Side-chain changes in a minibinder for a SIMPL domain-containing protein

The target was a SIMPL domain-containing protein from Alkalibacillus, possibly a single domain of it: MHEFGYAQEQSNVLNGHRILRVTGKGVIETESDVAQVTLTVVTRDESLSISQSTNAETMDQVIGALLELGLTTEQIKTVSYTIYPQYQYVDGEQQFIGYEVRNSIQVTIYDIGVVGEVVDEAVRNGVNEVSGLSFSVKDPQAVYRLALQEALEDAVLKAMSLTSAMQVSLDPTPIEVNEQGALSDPVTPYTMTLEQSQTLTPIEPGMIEVEANLIAKFHYHS

The starting binder, and first template, was: MREMKIYNFSKKFRYEKNGKEGEVEYKLPILAPLDEEEEKIVYEQFLKRGKKDKERELGVEVEAVN

Predicted complex (target, then binder):
Amino acid sequence: MHEFGYAQEQSNVLNGHRILRVTGKGVIETESDVAQVTLTVVTRDESLSISQSTNAETMDQVIGALLELGLTTEQIKTVSYTIYPQYQYVDGEQQFIGYEVRNSIQVTIYDIGVVGEVVDEAVRNGVNEVSGLSFSVKDPQAVYRLALQEALEDAVLKAMSLTSAMQVSLDPTPIEVNEQGALSDPVTPYTMTLEQSQTLTPIEPGMIEVEANLIAKFHYHS
Amino acid sequence: MREMKIYNFSKKFRYEKNGKEGEVEYKLPILAPLDEEEEKIVYEQFLKRGKKDKERELGVEVEAVN
Repeated sequence: MHEFGYAQEQSNVLNGHRILRVTGKGVIETESDVAQVTLTVVTRDESLSISQSTNAETMDQVIGALLELGLTTEQIKTVSYTIYPQYQYVDGEQQFIGYEVRNSIQVTIYDIGVVGEVVDEAVRNGVNEVSGLSFSVKDPQAVYRLALQEALEDAVLKAMSLTSAMQVSLDPTPIEVNEQGALSDPVTPYTMTLEQSQTLTPIEPGMIEVEANLIAKFHYHS
Repeated sequence: MREMKIYNFSKKFRYEKNGKEGEVEYKLPILAPLDEEEEKIVYEQFLKRGKKDKERELGVEVEAVN
């Protein structure tokens, strides 16, 4: 048994006051590989039944056209359906003139290069409001984990630079690592949002930055 | 007068595919100010849309569960 080494280990605990605490930052740049867009069909009629049936027929044509482009039913989700009474103001009096039906779908697109074609086809088939275009990554947690790796590498490099200037030896294995924001969700990917459009618009995806931050503690030796 | 409310419409549809029975649920929250008669009209359209959407998704006919 190596029990007598314990007195020497007690000495080393006294030297444990030699602790270096540094921050690390990692940034991953990646191209977006997912787009989401909100497509809205708006119909109006004095009759609620007609406004609603026209909306349903139009939206059915839109969805059918998107499926023919190669989208699947899983890529298309209704996100709101609202019926507004409509009024006009005539000679100081409010007049009811009918119902507006607003039916919105969110379309998720995994081939960024076809976003413009999807929007154009939807508009051609009766979408009259386009909103909420955003770009993201399919697996943001995977990108964030890569950023965490870079943040730790940054912390190690800082610790190495400091101990080199101090002319001491670094134990490069951290004794403690604290992820910043460990009690909250990872940093949301950088997104671009386009305002409402009804025209043929070229759409280009941007680069997304995902950032991770941590604090690392290291031992060093004289 | 009627105020804007959320109508959380939901309907289950049953189907048979490859000799096996199944069930799916179609949900649609609708924000509207509906009276009782208007609610029936909107609900009937919700059922038609739900049936069509689920038949498209599954590739077989579906039937509303009472």

All structures and binding effects described here were predicted by computation, not measured in a laboratory.

The first step combined L34Y and E57Y. The binder's loop residue Leu34 had grazed the target's Leu48 and Ile83, and its helical Glu57 had grazed Thr73. The pair was predicted to be severely damaging. No reliable bound structure emerged, leaving unclear which tyrosine was at fault.

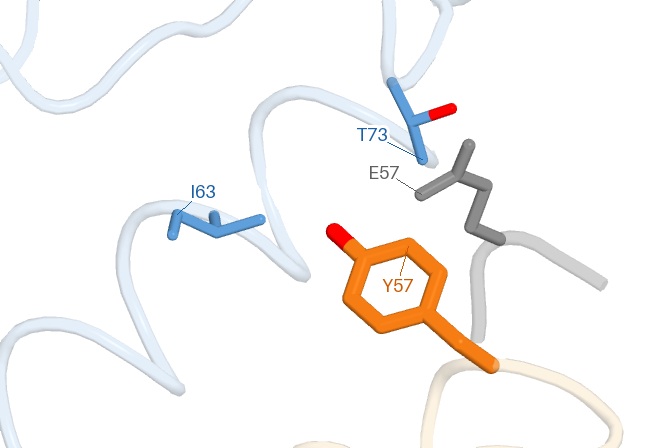
E57Y overlaid on the template's pose near target Ile63 and Thr73, with the old side chain gray, the new one orange and target residues blue. Here and below, any dashes link polar atoms that lie close in one sampled model; only those that persist from model to model count as bonds in the text.

Next came L28M, A32Y and V42Q. In the binder's second strand, Leu28 had rested against target Thr78 and Tyr81, and Ala32 against Ile83; helical Val42 had met Leu48, Gln52 and Ile83. The variant ranked far lower, with its placement uncertain. A bulky ring or a polar amide may have suited the greasy surface around Ile83 poorly.

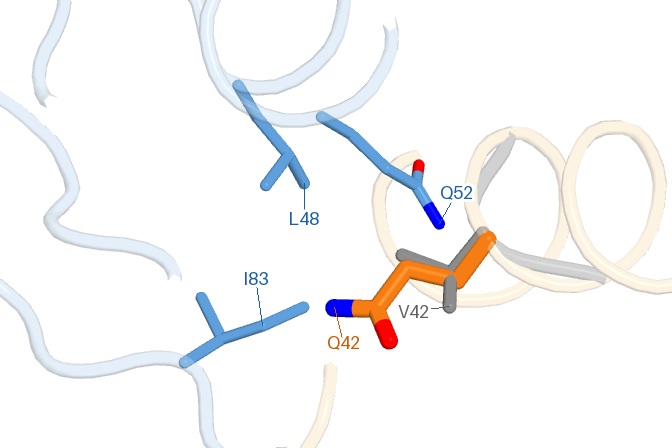
V42Q overlaid on the template's pose near target Leu48, Gln52 and Ile83.

P33K and R56D altered a proline lying against target Pro85 and an arginine that formed a salt bridge with target Asp60 while touching Ile63 and Leu67. They were predicted to impair binding. The model gave no dependable arrangement, but an aspartate facing Asp60 would plausibly replace attraction with repulsion.

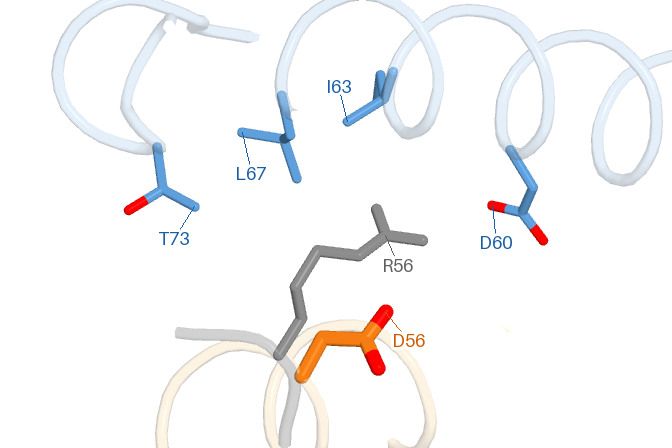
R56D with target Asp60, Ile63, Leu67 and Thr73.

R49Q replaced a helical arginine that had only brushed target Thr78 and Asn103. It came out ahead in the prediction and entered the template. Gln49 lightly touched target Ala56, and the backbone of binder Val42 gained a hydrogen bond to target Gln52. Shedding a long, charged side chain with no partner may have let the helix settle.

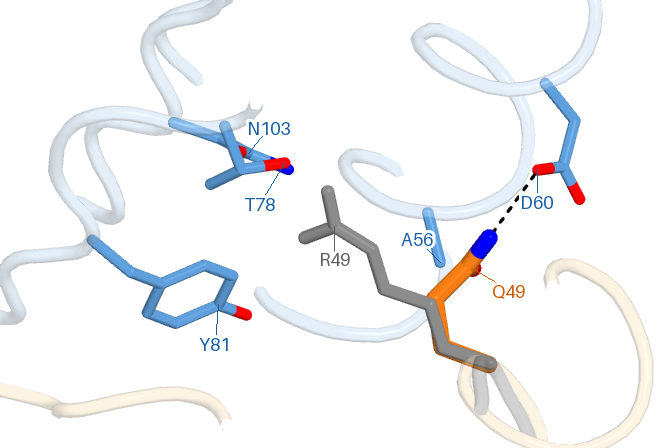
R49Q with target Ala56, Asp60, Thr78, Tyr81 and Asn103.

The following step made L28T and L31D. Binder Leu28 had leaned on target Tyr81, while Leu31 had touched Thr82 and formed backbone hydrogen bonds with Tyr81 and Ile83. The changes were predicted to be tolerated but were not kept. Thr28 scarcely reached Tyr81, and binder Lys52 lost its packing against target Asp60. Asp31 retained the leucine's contacts, probably because strand pairing relies on the main chain.

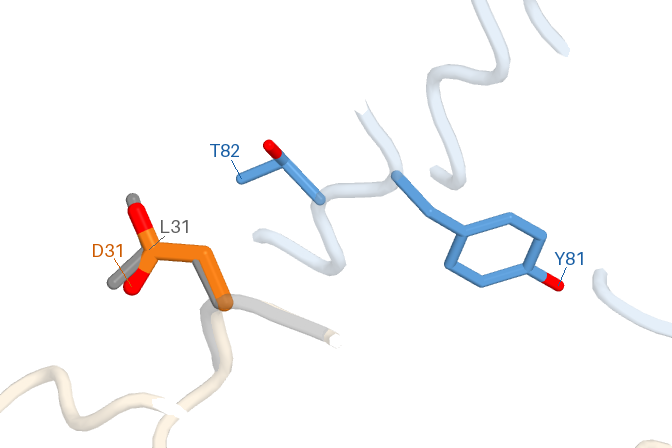
L31D with target Tyr81 and Thr82.

P33E, V42D and R56K were then tried together. Binder Pro33 had adjoined target Pro85, Val42 had met Leu48, Gln52 and Ile83, and Arg56 had lain along Ile63 and Leu67. Binding was predicted to diminish sharply, and no trustworthy complex resulted. Burying a carboxylate at position 42 could be costly, although that change was not isolated.

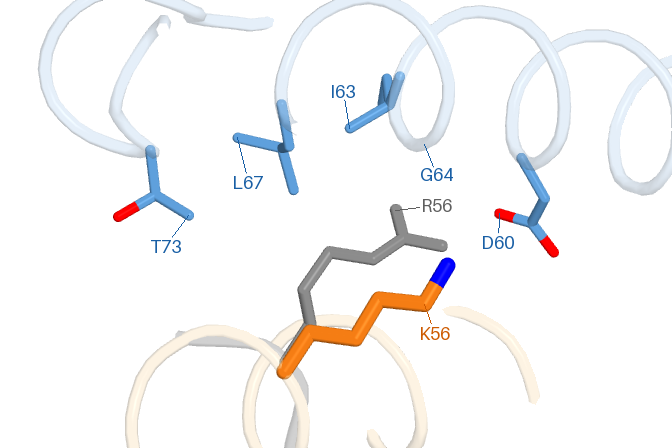
R56K overlaid on the template's pose near target Asp60, Ile63, Leu67 and Thr73.

Another step paired L34V with R56K, at the binder's slight contact with target Leu48 and Ile83 and its firmer one with Ile63 and Leu67. This variant fell far behind in the prediction and could not be placed reliably. The recurrence of R56K suggested that positive charge alone could not replace arginine's reach and flat guanidinium group, though the valine may have contributed.

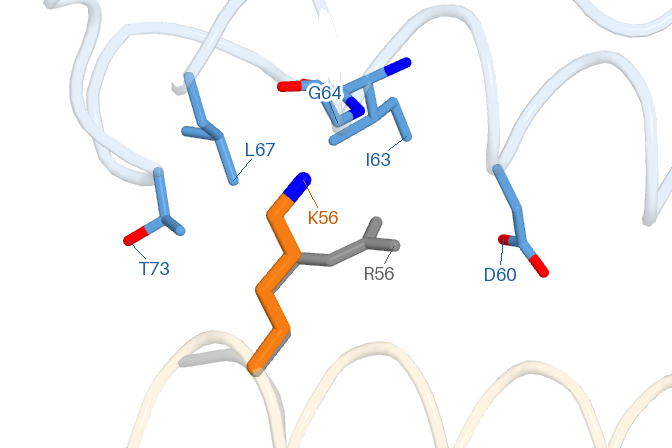
R56K overlaid on the template's pose beside target Asp60, Ile63, Gly64 and Leu67.

L31K, Q45N and D53E followed. Binder Leu31 had paired with the target strand, helical Gln45 had rested on target Gln52, and Asp53 had lacked a steady partner. The combination was predicted to boost binding and became the template. Lys31 preserved the pairing and Glu53 remained free, while Asn45 added hydrogen bonds to target Ser49 and Gln52. The shorter amide may have fitted this polar patch better, but its share of the gain was unknown.

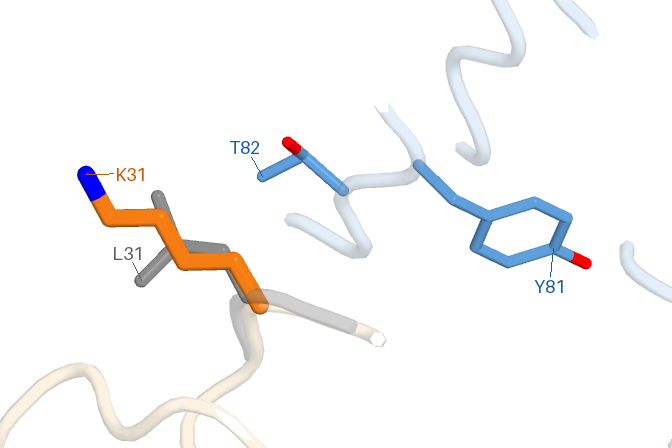
L31K with target Tyr81 and Thr82.

The next step introduced A32L, L34A and E38K. Binder Ala32 had sat against target Ile83, Leu34 had skimmed Leu48, and helical Glu38 had touched Leu48 and hydrogen-bonded to Tyr99. The variant ranked lower. Leu32 made only glancing contact with Ile83 and Ala34 no steady contact, although binder Leu28 regained target Thr78. Lys38 stayed against its neighbors but lost the hydrogen bond, a plausible cost since lysine cannot accept one from a tyrosine hydroxyl.

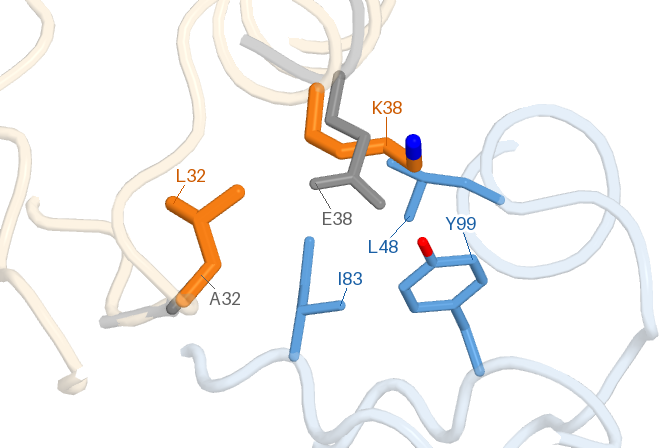
E38K and A32L with target Leu48, Ile83 and Tyr99.

L28Q, K31L and N45F altered the binder's contact with target Tyr81, its strand-pairing residue and its hydrogen bonds to Ser49 and Gln52, respectively. They were predicted to be damaging. Gln28 only grazed the target, while Leu31 kept the pairing. Phe45 lay against target Gln52 and Ala56 without hydrogen bonding, and binder Val42 lost Leu48 and Gln52. A new contact between binder Phe46 and target Tyr81 apparently did not compensate.

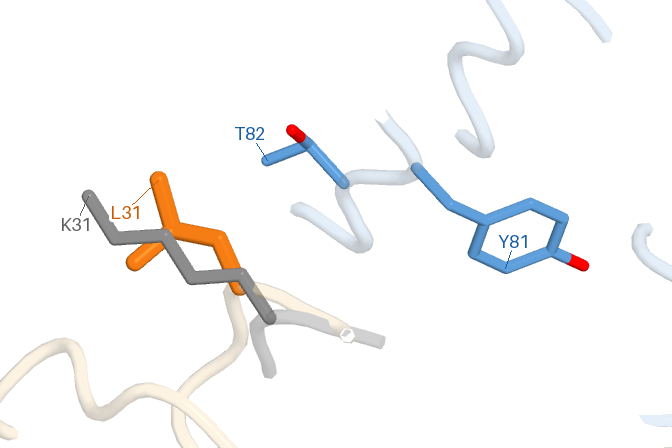
K31L with target Tyr81 and Thr82.

N45F was then combined with I30V, which shortened a strand residue lying against target Tyr81 and Ile83. The pair came out behind in the prediction. Val30 kept those neighbors, and Phe45 touched target Gln52, Ser53 and Ala56, but the asparagine's hydrogen bonds vanished. Binder Ile41 also parted from target Ser49, and Val42 from Gln52, suggesting that the ring nudged the helix away.

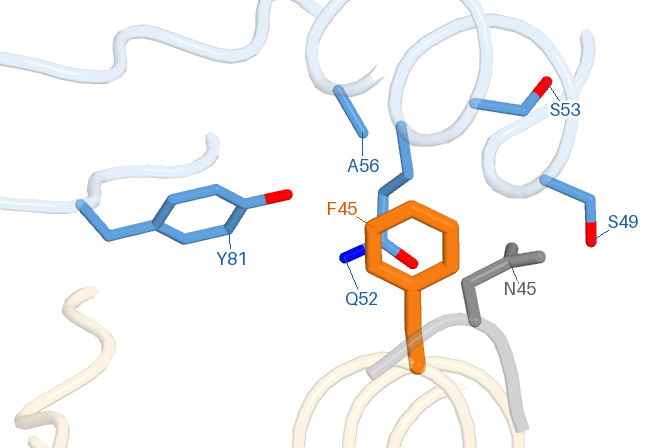
N45F with target Ser49, Gln52, Ser53, Ala56 and Tyr81.

L28F and I30L changed strand residues that both touched target Tyr81, with Ile30 also reaching Ile83. They were predicted to impair binding greatly. The new side chains kept the same partners, so the contacts did not explain the loss.

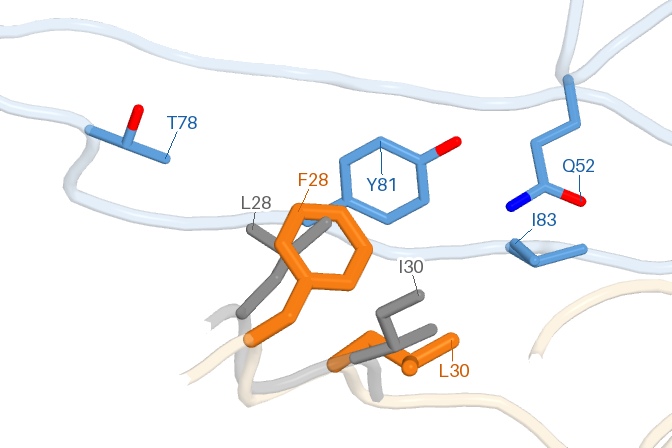
I30L and L28F with target Gln52, Thr78, Tyr81 and Ile83.

P33S removed the binder ring that had rested on target Pro85. It ranked level with the template and was not adopted. Ser33 just brushed target Ile83, while binder Ala32 lost that contact and Val42 lost its hydrogen bond to target Gln52. The proline thus appeared dispensable, pointing to its companion changes as possible causes of the earlier losses.

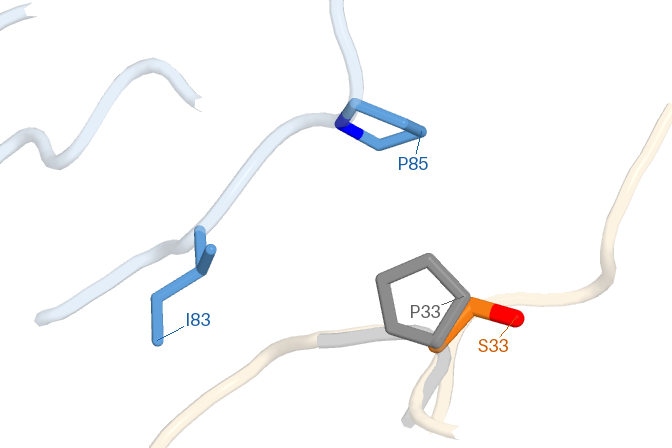
P33S with target Ile83 and Pro85.

L34D and E38D came next. Binder Leu34 had hardly reached target Leu48, whereas Glu38 had touched Leu48 and hydrogen-bonded to Tyr99. The pair was predicted to be advantageous and was carried forward. Asp34 had no steady partner, and Asp38 kept the glutamate's contacts. Binder Arg2 gained hydrogen bonds to target Tyr87, through the backbone, and to Tyr99. Meanwhile, binder Ile30 lost target Ile83, and Val42 lost Leu48 and its bond to Gln52. The shorter acid may have made room for Arg2, though neither change was tested alone.

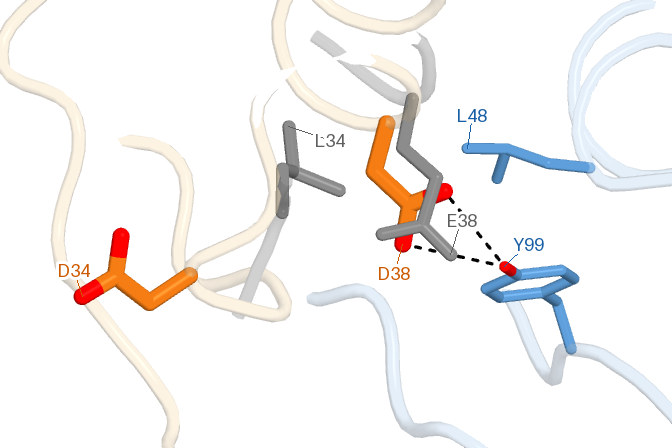
E38D and L34D with target Leu48 and Tyr99.

I41L altered a helical residue lying against target Leu48 and Ser49. It was predicted to leave binding about the same, and the template stood. Leu41 kept Leu48 and traded Ser49 for a backbone hydrogen bond to target Gln52, while binder Arg56 lost contact with target Thr73. Either aliphatic shape seemed to serve.

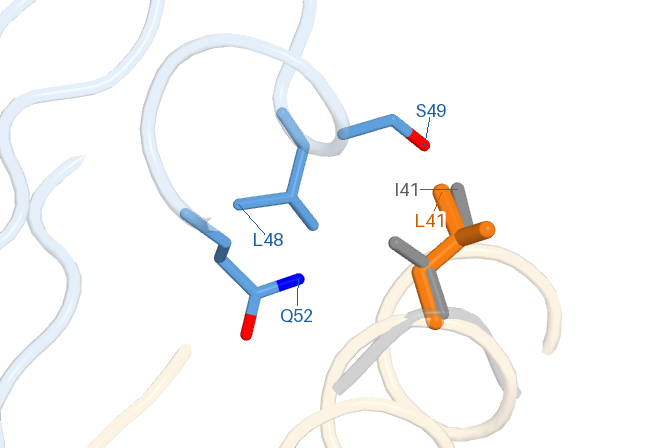
I41L with target Leu48, Ser49 and Gln52.

The best design carried L31K, L34D, E38D, Q45N, R49Q and D53E, and ranked far above the start, with a confidently predicted interface. Its sequence was: MREMKIYNFSKKFRYEKNGKEGEVEYKLPIKAPDDEEDEKIVYENFLKQGKKEKERELGVEVEAVN

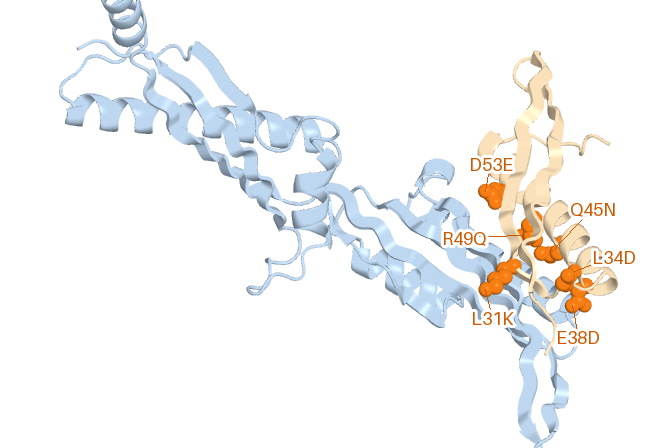
The final complex, with the target pale blue, the binder pale orange and side chains differing from the start as orange spheres.

The predictions favored a binder strand paired with target Tyr81 and Ile83 through the backbone of position 31, whose side chain could vary, as could that of position 33. Ile30, Ala32 and Val42 supplied compact nonpolar surfaces for those target residues, and position 41 an aliphatic group for Leu48. The preferred polar groups were an acid at 38 for target Tyr99, a small amide at 45 beside Gln52, glutamine rather than arginine at 49, and arginine at 56, joining Lys52 at target Asp60. The binder's Met1, Arg2 and Met4 extended the interface over target Tyr84, Pro85, Tyr87, Gln94 and Tyr99. The predictions argued against replacing Arg56, making position 42 polar, enlarging 32, putting lysine at 38 or phenylalanine at 45, and combining Phe28 with Leu30, although each warning rested on changes made in combination.